# Designing a minibinder for a CopG domain protein

A tryptophan, with its broad two-ring side chain, is the most distinctive residue of the site explored here. It lies in a helix of the target, a ribbon-helix-helix CopG domain-containing protein from the Terrabacteria group. The sequence used may be just one domain of that protein.

Target sequence: MYYVYKRHNKAVAMSTPVTTRLERGVLEAVQRRAARARRSRSDTIAELIRLGLDMLRYPGMTFVDGPAGLRAHIAGTGLDVWEIVTVHRAHRRSEDAVLRHLPQLSRRQLRTALAYWSNHREEIDAVLREQERAPEEWSREVAVSGPTGR

The starting minibinder, 91 residues long: SENRPLFKVIALQLREYYFYIKNSPAEALAEVMKRFNKTEEELKRIMKEVAEEVAPKAGFTSEEIERILSSGNPEDIVNFAFKIYVAMAKL

A model of the two together, with the target as the first chain:
Amino acid sequence: MYYVYKRHNKAVAMSTPVTTRLERGVLEAVQRRAARARRSRSDTIAELIRLGLDMLRYPGMTFVDGPAGLRAHIAGTGLDVWEIVTVHRAHRRSEDAVLRHLPQLSRRQLRTALAYWSNHREEIDAVLREQERAPEEWSREVAVSGPTGR
Amino acid sequence: SENRPLFKVIALQLREYYFYIKNSPAEALAEVMKRFNKTEEELKRIMKEVAEEVAPKAGFTSEEIERILSSGNPEDIVNFAFKIYVAMAKL
Repeated sequence: MYYVYKRHNKAVAMSTPVTTRLERGVLEAVQRRAARARRSRSDTIAELIRLGLDMLRYPGMTFVDGPAGLRAHIAGTGLDVWEIVTVHRAHRRSEDAVLRHLPQLSRRQLRTALAYWSNHREEIDAVLREQERAPEEWSREVAVSGPTGR
Repeated sequence: SENRPLFKVIALQLREYYFYIKNSPAEALAEVMKRFNKTEEELKRIMKEVAEEVAPKAGFTSEEIERILSSGNPEDIVNFAFKIYVAMAKL
């Protein structure tokens, strides 16, 4: 038995094969990343290229590894896009309120995060939903995995 | 309060950083304080305000809140942040 994400026909139907040569060190790094994520080398390459294109489109953005995969991040601020969107929504989309609460963030960086979100709503909204998992589930996770409480 | 949305983001990031990145309460707190540009005093003030809002439901007394936030033990602070978040999420 095997677990292959390629069993979802959407990826195959939307892809076009491309062949290129990679330096050995780059290929080895891709393979290590693919193994850690339990993903194919091919899908890992495609993802990394897509992220690189996003970084070019949204100057000042980067991506950081997390337990559920890569997260969109504003370089130099310590803030993920989903964190910025959460504060922005909670303050009735007031940019001034966000910048008051997150003073390390420039207005340009705030607008970059909001632009990324508007073009990647499904991705960012999915992160938001995962971060708001039922309190009961989160409480059990902390009790089992966290430091001995008290 | 106006600190509830900020605390929510802080607590969720603290959970991720502590459990999946550093595994040290002291380092996780230091990283979260750095990421949100908060001093220890500012973070404790935010935690106190939210804890007092949820105290009737969560069963926290004012004395317990002050004792925990004054403890100087990073593990106690991290655990309290998680308890506050869980109580807040049920409101």

Each variant carries one or more replacements in the binder and is compared with the baseline, the best design up to that point. All structures and outcomes here are computed predictions, and none has been checked by experiment.

## The target's Gln104 loop, Trp138 helix and tail

The starting design has no reliably modelled position on the target. What does Asn37Ala, in a binder loop, do?

Result: The modelled interface improves greatly, and this variant becomes the baseline. The binder now takes up a defined position, with Ala37 resting against the target's Gln104. A small nonpolar side chain may fit here more easily than an amide, though there is no dependable earlier structure to compare.

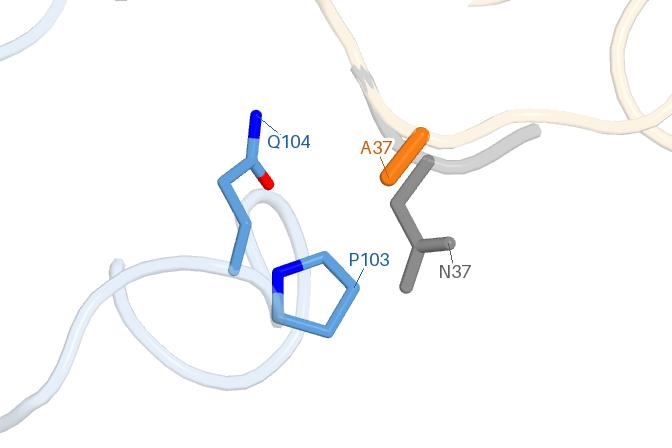
Asn37Ala beside the target's Pro103 and Gln104, with the old side chain gray, the new one orange and target residues blue. Throughout, dashed lines are the polar contacts of just the one model drawn; a bond that most other predictions lack is treated as absent in the text.

How does the binder's helix 5 respond to Phe82Leu + Tyr85Val?

Result: The variant is predicted to bind more weakly and is dropped. Leu82 keeps the phenylalanine's contacts with the target's Trp138 and Val142, while Val85 still meets Trp138 and adds Pro135. Farther away, the binder's Glu2 loses a salt bridge to the target's Arg100. Two aliphatic side chains may cover the tryptophan less well than two rings, but their separate effects are unknown.

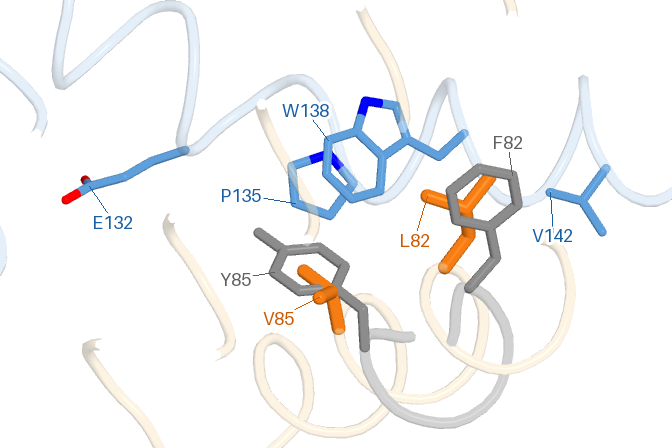
Phe82Leu + Tyr85Val with the target's Pro135, Trp138 and Val142.

What follows from Glu75Gln, which removes a charge from the same helix?

Result: The modelled interface deteriorates, so Glu75 stays. The glutamate lies against the target's Pro147, whereas glutamine only grazes the stretch from Ser145 to Pro147. Looser contact with this tail may contribute, although the binder's Asn79 gains a contact with the target's Gly146.

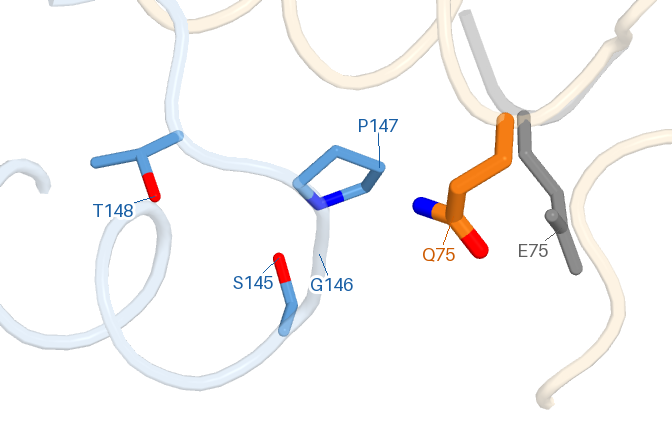
Glu75Gln near the target's Ser145, Gly146, Pro147 and Thr148.

## The middle of the binder's helix 1

What happens when Arg15Thr + Glu16Ala shortens two neighbors in helix 1?

Result: Predicted binding is far weaker, and the pair is discarded. In the baseline, Arg15 leans on the target's Trp138 and forms a salt bridge with its Glu141. The binder's Glu16 touches the target's Pro67 and pairs with its Arg71. With both replaced, the binder can no longer be placed reliably, and the loss cannot be assigned to either one.

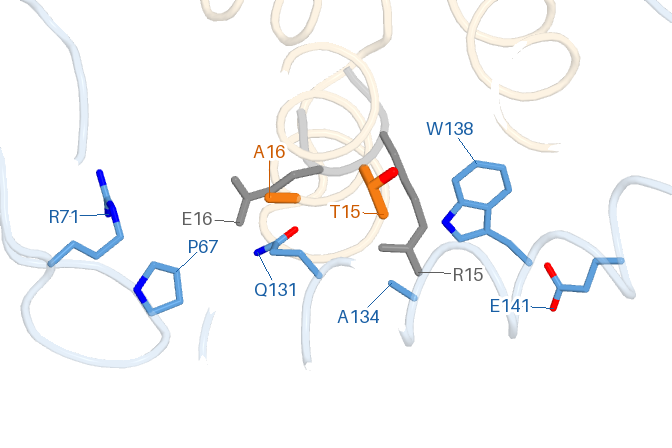
Arg15Thr + Glu16Ala with the target's Pro67, Arg71, Trp138 and Glu141.

How does Gln13Arg, which adds a positive charge nearby, fare?

Result: This variant is predicted to bind more tightly and becomes the baseline. Gln13 only brushes the target's Arg71, Trp82 and Glu83. Arginine forms salt bridges with the target's Asp80 and Glu83, taking them over from the binder's Arg35. It also approaches the like charge of the target's Arg71, but pairing with the acidic patch from this position apparently outweighs that cost.

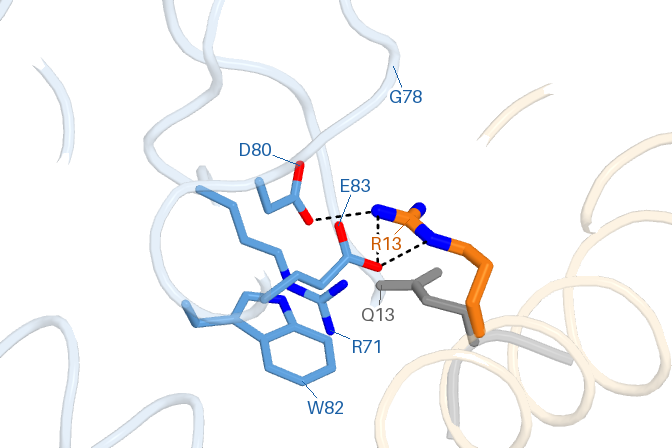
Gln13Arg among the target's Arg71, Asp80, Trp82 and Glu83.

What does Arg15His do, with the neighboring Glu16 left in place?

Result: The modelled interface improves, and His15 is carried forward. Histidine keeps the contact with the target's Trp138. It gives up the salt bridge to the target's Glu141, but also ends a close approach to the positively charged Arg133 there. A compact, mostly neutral ring may suit a tryptophan flanked by charges of both signs.

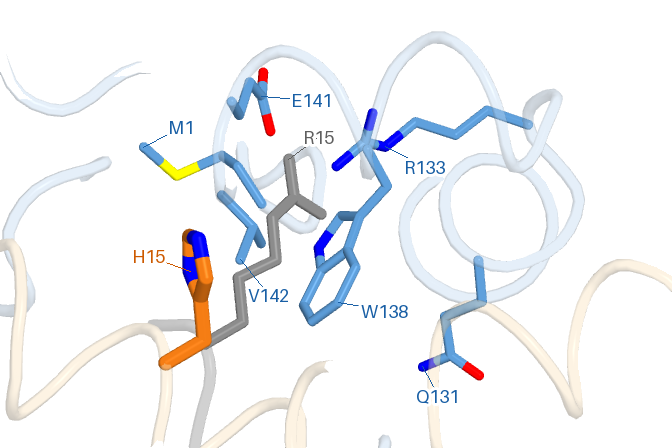
Arg15His with the target's Arg133, Trp138 and Glu141.

And what of Glu16Gly on its own?

Result: The variant is predicted to bind much more weakly and is set aside. Glycine retains neither the contact with the target's Pro67 nor the salt bridge to its Arg71, and it may also destabilize the helix. The binder's Arg35 returns to the target's Asp80 and Glu83, now close to Arg71 as well. Together with the earlier alanine variant, this suggests that Glu16 is an anchor.

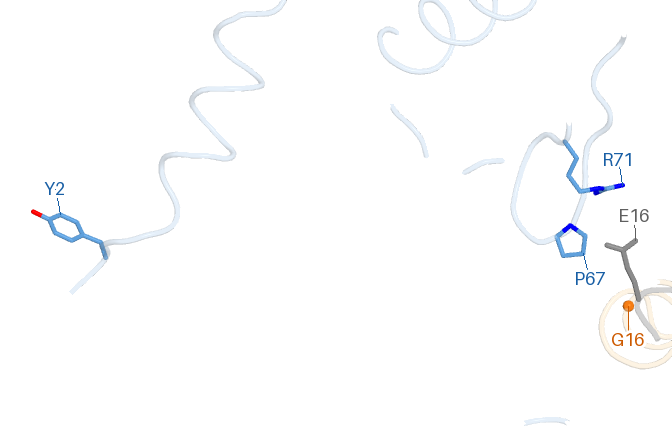
Glu16Gly near the target's Pro67 and Arg71.

## Around the target's His101 and Gln104

Back in the binder's loop, what is the effect of Ala37Gly?

Result: The modelled interface deteriorates, and Ala37 remains. Alanine sits against the target's Gln104, which glycine hardly reaches. The methyl group may supply a little packing or restrain the loop. Of the three residues tried here, alanine does best.

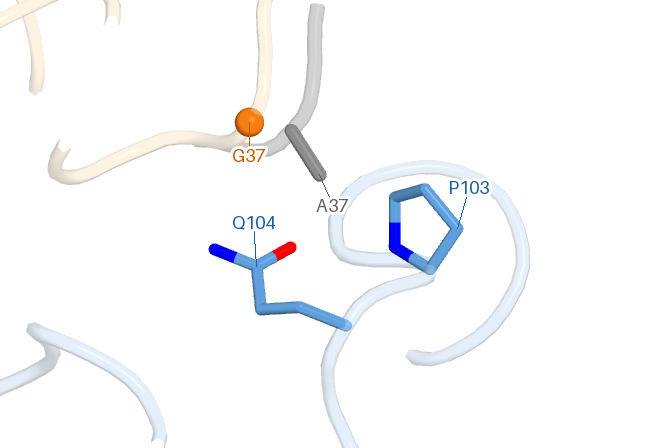
Ala37Gly beside the target's Pro103 and Gln104.

What comes of Leu6Tyr + Lys8Thr, early in helix 1?

Result: Predicted binding becomes much weaker, so neither replacement is kept. Where Leu6 only skims the target's His101 and Leu102, tyrosine presses against both and hydrogen-bonds to the His101 backbone. Thr8 loses the lysine's faint contact with the target's Thr86. Meanwhile, the binder's Ala37 leaves the target's Gln104, and the binder's Lys38 loses its own hydrogen bond to the His101 backbone. The tyrosine may displace that loop, though the change at position 8 could also be responsible.

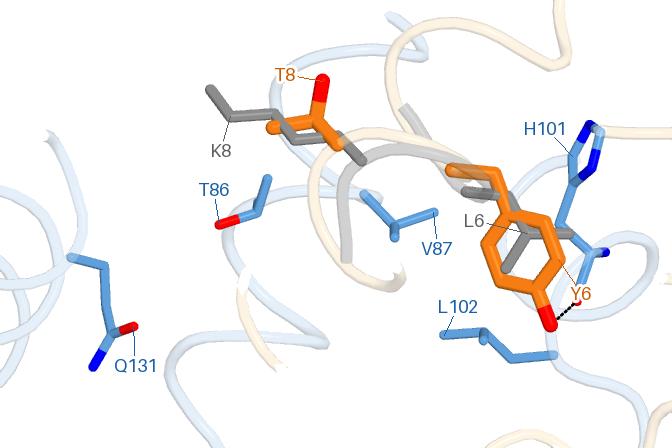
Leu6Tyr + Lys8Thr with the target's Thr86, His101 and Leu102.

## The binder's helix 5 beside the target's Pro135 and Trp138

How does the design respond to Lys8Glu + Val86Glu, which adds an acid to each of helices 1 and 5?

Result: The modelled interface deteriorates sharply, and the baseline stands. Position 8 makes only slight contact with the target's Thr86, before and after. Val86 nestles against the target's Trp138 and Ser139, while glutamate trades that packing for a hydrogen bond to Ser139. A charge may be a poor substitute for nonpolar contact here, but the charge reversal at position 8 is an equally open explanation.

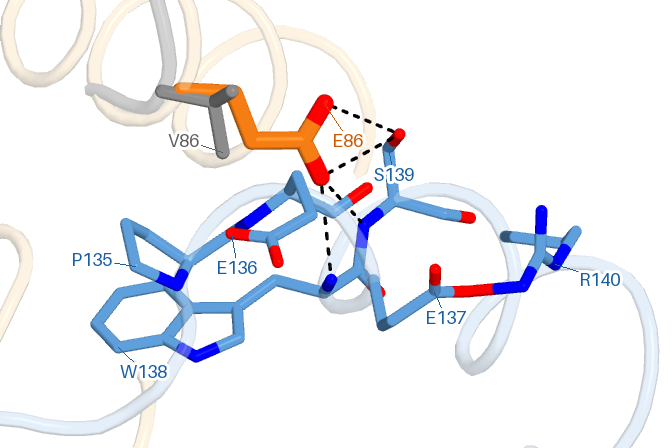
Val86Glu near the target's Pro135, Trp138 and Ser139, with the old binder laid onto the new pose.

What does Phe82Met, a flexible chain in place of a ring, change?

Result: The variant is predicted to bind more weakly, so Phe82 is retained. Both residues contact the target's Trp138, so the contacts alone do not explain the difference. Methionine's flexibility may make it more costly to hold in place.

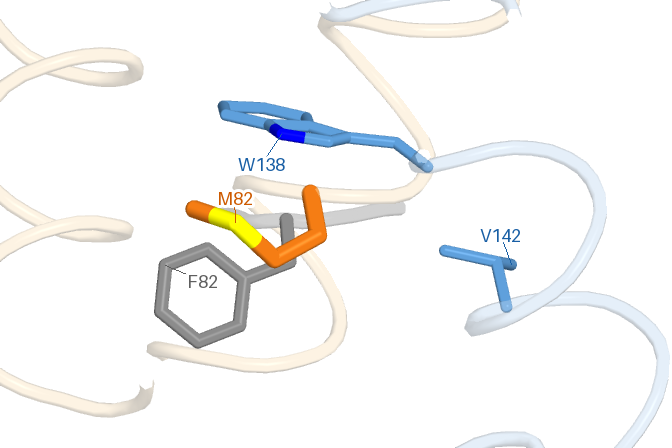
Phe82Met with the target's Trp138 and Val142.

What about Ala89Val, a small increase in bulk near the end of helix 5?

Result: Predicted binding is much weaker, and the replacement is dropped. Alanine and valine both lie against the target's Pro135, so the extra bulk finds no new partner. The branched side chain may crowd the proline or sit poorly in the binder's helix.

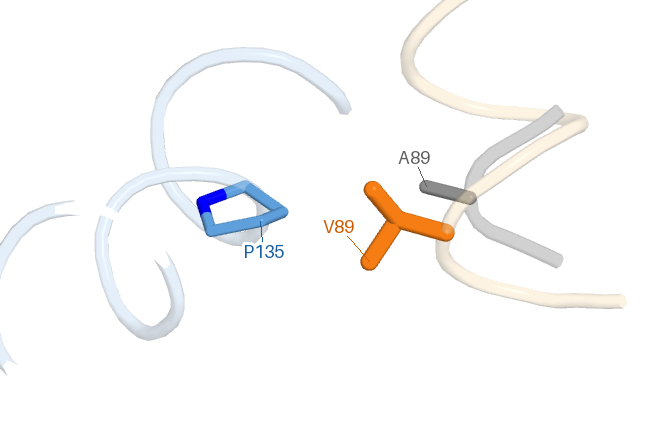
Ala89Val next to the target's Pro135.

## The target's Trp82 helix, Val142 and flanking loops

What is the effect of Val9Leu + Ser62Pro, in the binder's helices 1 and 4?

Result: The modelled interface improves, and both replacements enter the baseline. Leu9 meets the same target residues as valine: Trp82, Glu83 and Thr86. Position 62 has no lasting target contact as either serine or proline. The binder's Arg13 gains a hydrogen bond to the backbone of the target's Gly78, while several contacts disappear, including that of the binder's Ala37 with the target's Gln104. Leucine may fill its space better, or proline may steady the fold; the pair does not tell us which.

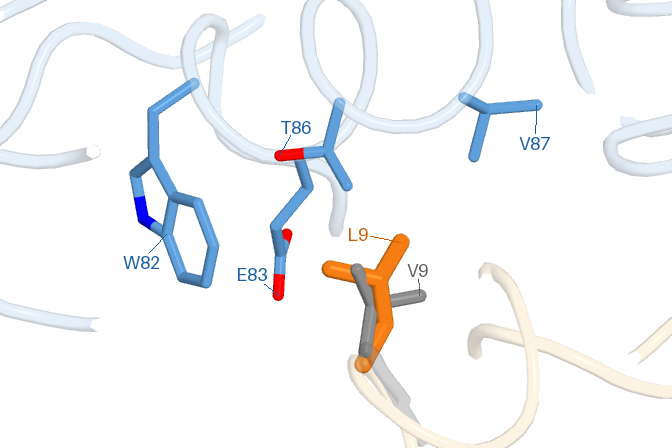
Val9Leu with the target's Trp82, Glu83, Thr86 and Val87.

Returning to helix 5, how does Phe82Ile compare?

Result: Predicted binding is about the same, and the baseline keeps Phe82. In this baseline, phenylalanine touches the target's Trp138 and Val142, while isoleucine touches only Trp138. An aromatic ring therefore seems dispensable here. Since methionine fared worse in an earlier baseline, shape or rigidity may matter more.

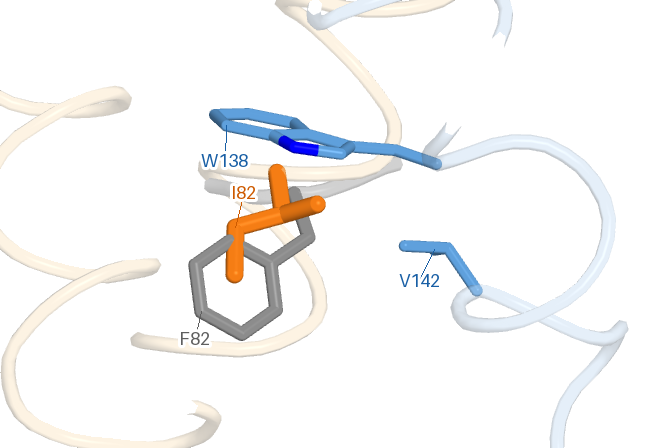
Phe82Ile with the target's Trp138 and Val142.

What happens with Phe60Tyr + Lys83Glu, in a binder loop and helix 5?

Result: The modelled interface is essentially unchanged in quality, and the pair is not adopted. Tyr60 loses the phenylalanine's contact with the target's Arg150. Lys83 lies along the target's Val142, whereas glutamate only brushes its Thr148. These contacts may contribute little, or the two replacements may offset each other.

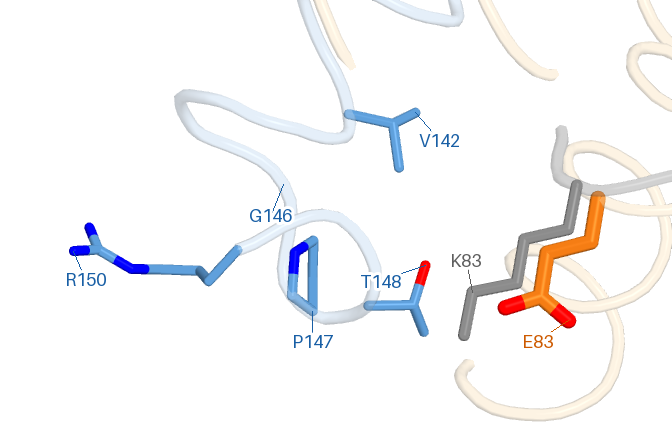
Lys83Glu near the target's Val142, Thr148 and Arg150.

What does Asn3Tyr + Phe60Tyr do, pairing the same loop replacement with one at the start of helix 1?

Result: The variant is predicted to bind more tightly, and both replacements are kept. Asn3 scarcely reaches the target's His101, but tyrosine settles against it, as does the binder's Glu2. Tyr60 again loses contact with the target's Arg150. The new ring against His101 is a plausible source of the gain, although neither replacement was tried alone.

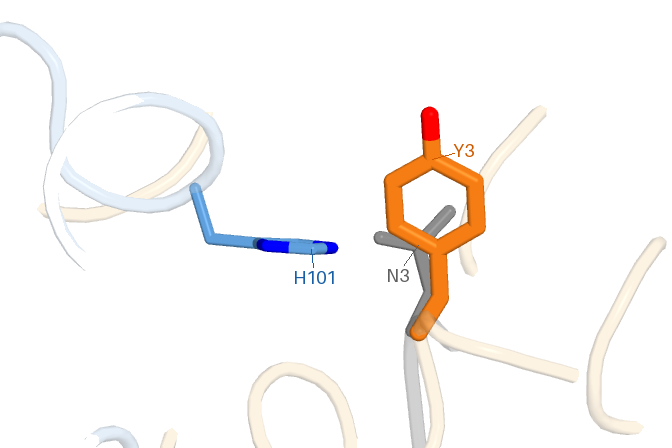
Asn3Tyr beside the target's His101.

## The whole interface

The best design overall carries Asn3Tyr + Val9Leu + Gln13Arg + Arg15His + Asn37Ala + Phe60Tyr + Ser62Pro. It is predicted to bind far more tightly than the starting design, with a confidently modelled interface.

Final sequence: SEYRPLFKLIALRLHEYYFYIKNSPAEALAEVMKRFAKTEEELKRIMKEVAEEVAPKAGYTPEEIERILSSGNPEDIVNFAFKIYVAMAKL

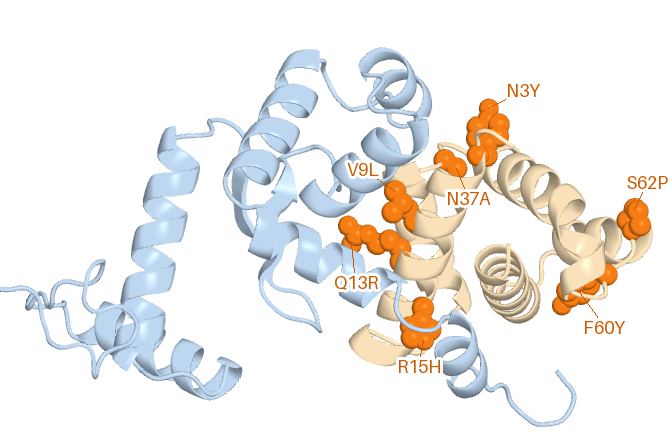
The final complex, with the target pale blue, the binder pale orange and the side chains that differ from the start shown as orange spheres.

## What this target wants from a binder

The predictions favor nonpolar and ring-shaped side chains around the target's Trp138, supplied by the binder's Ala11, His15, Phe82 and Tyr85. Isoleucine does about as well at position 82. The target's neighboring Pro135 is covered by the binder's Tyr85, Val86 and Ala89, with position 89 best kept small.

Along helix 1, they favor an acid at position 16 for the target's Arg71 and an arginine at position 13 for its Asp80 and Glu83. The binder's Leu9 and Leu12 provide nonpolar contact with the target's Trp82, and the binder's Tyr3 lies against the target's His101. Alanine is preferred at binder position 37, even though its contact with the target's Gln104 does not persist in the final model.

The predictions argue against glycine at binder positions 16 and 37, valine at 89, methionine at 82 and glutamine at 75. Replacing Lys8, which pairs with the target's Glu132 in the final model, also calls for caution, though it was only ever changed alongside another residue. A new hydrogen bond is not enough to justify a replacement: the variants carrying Tyr6 and Glu86 each make one, yet both are predicted to bind much more weakly.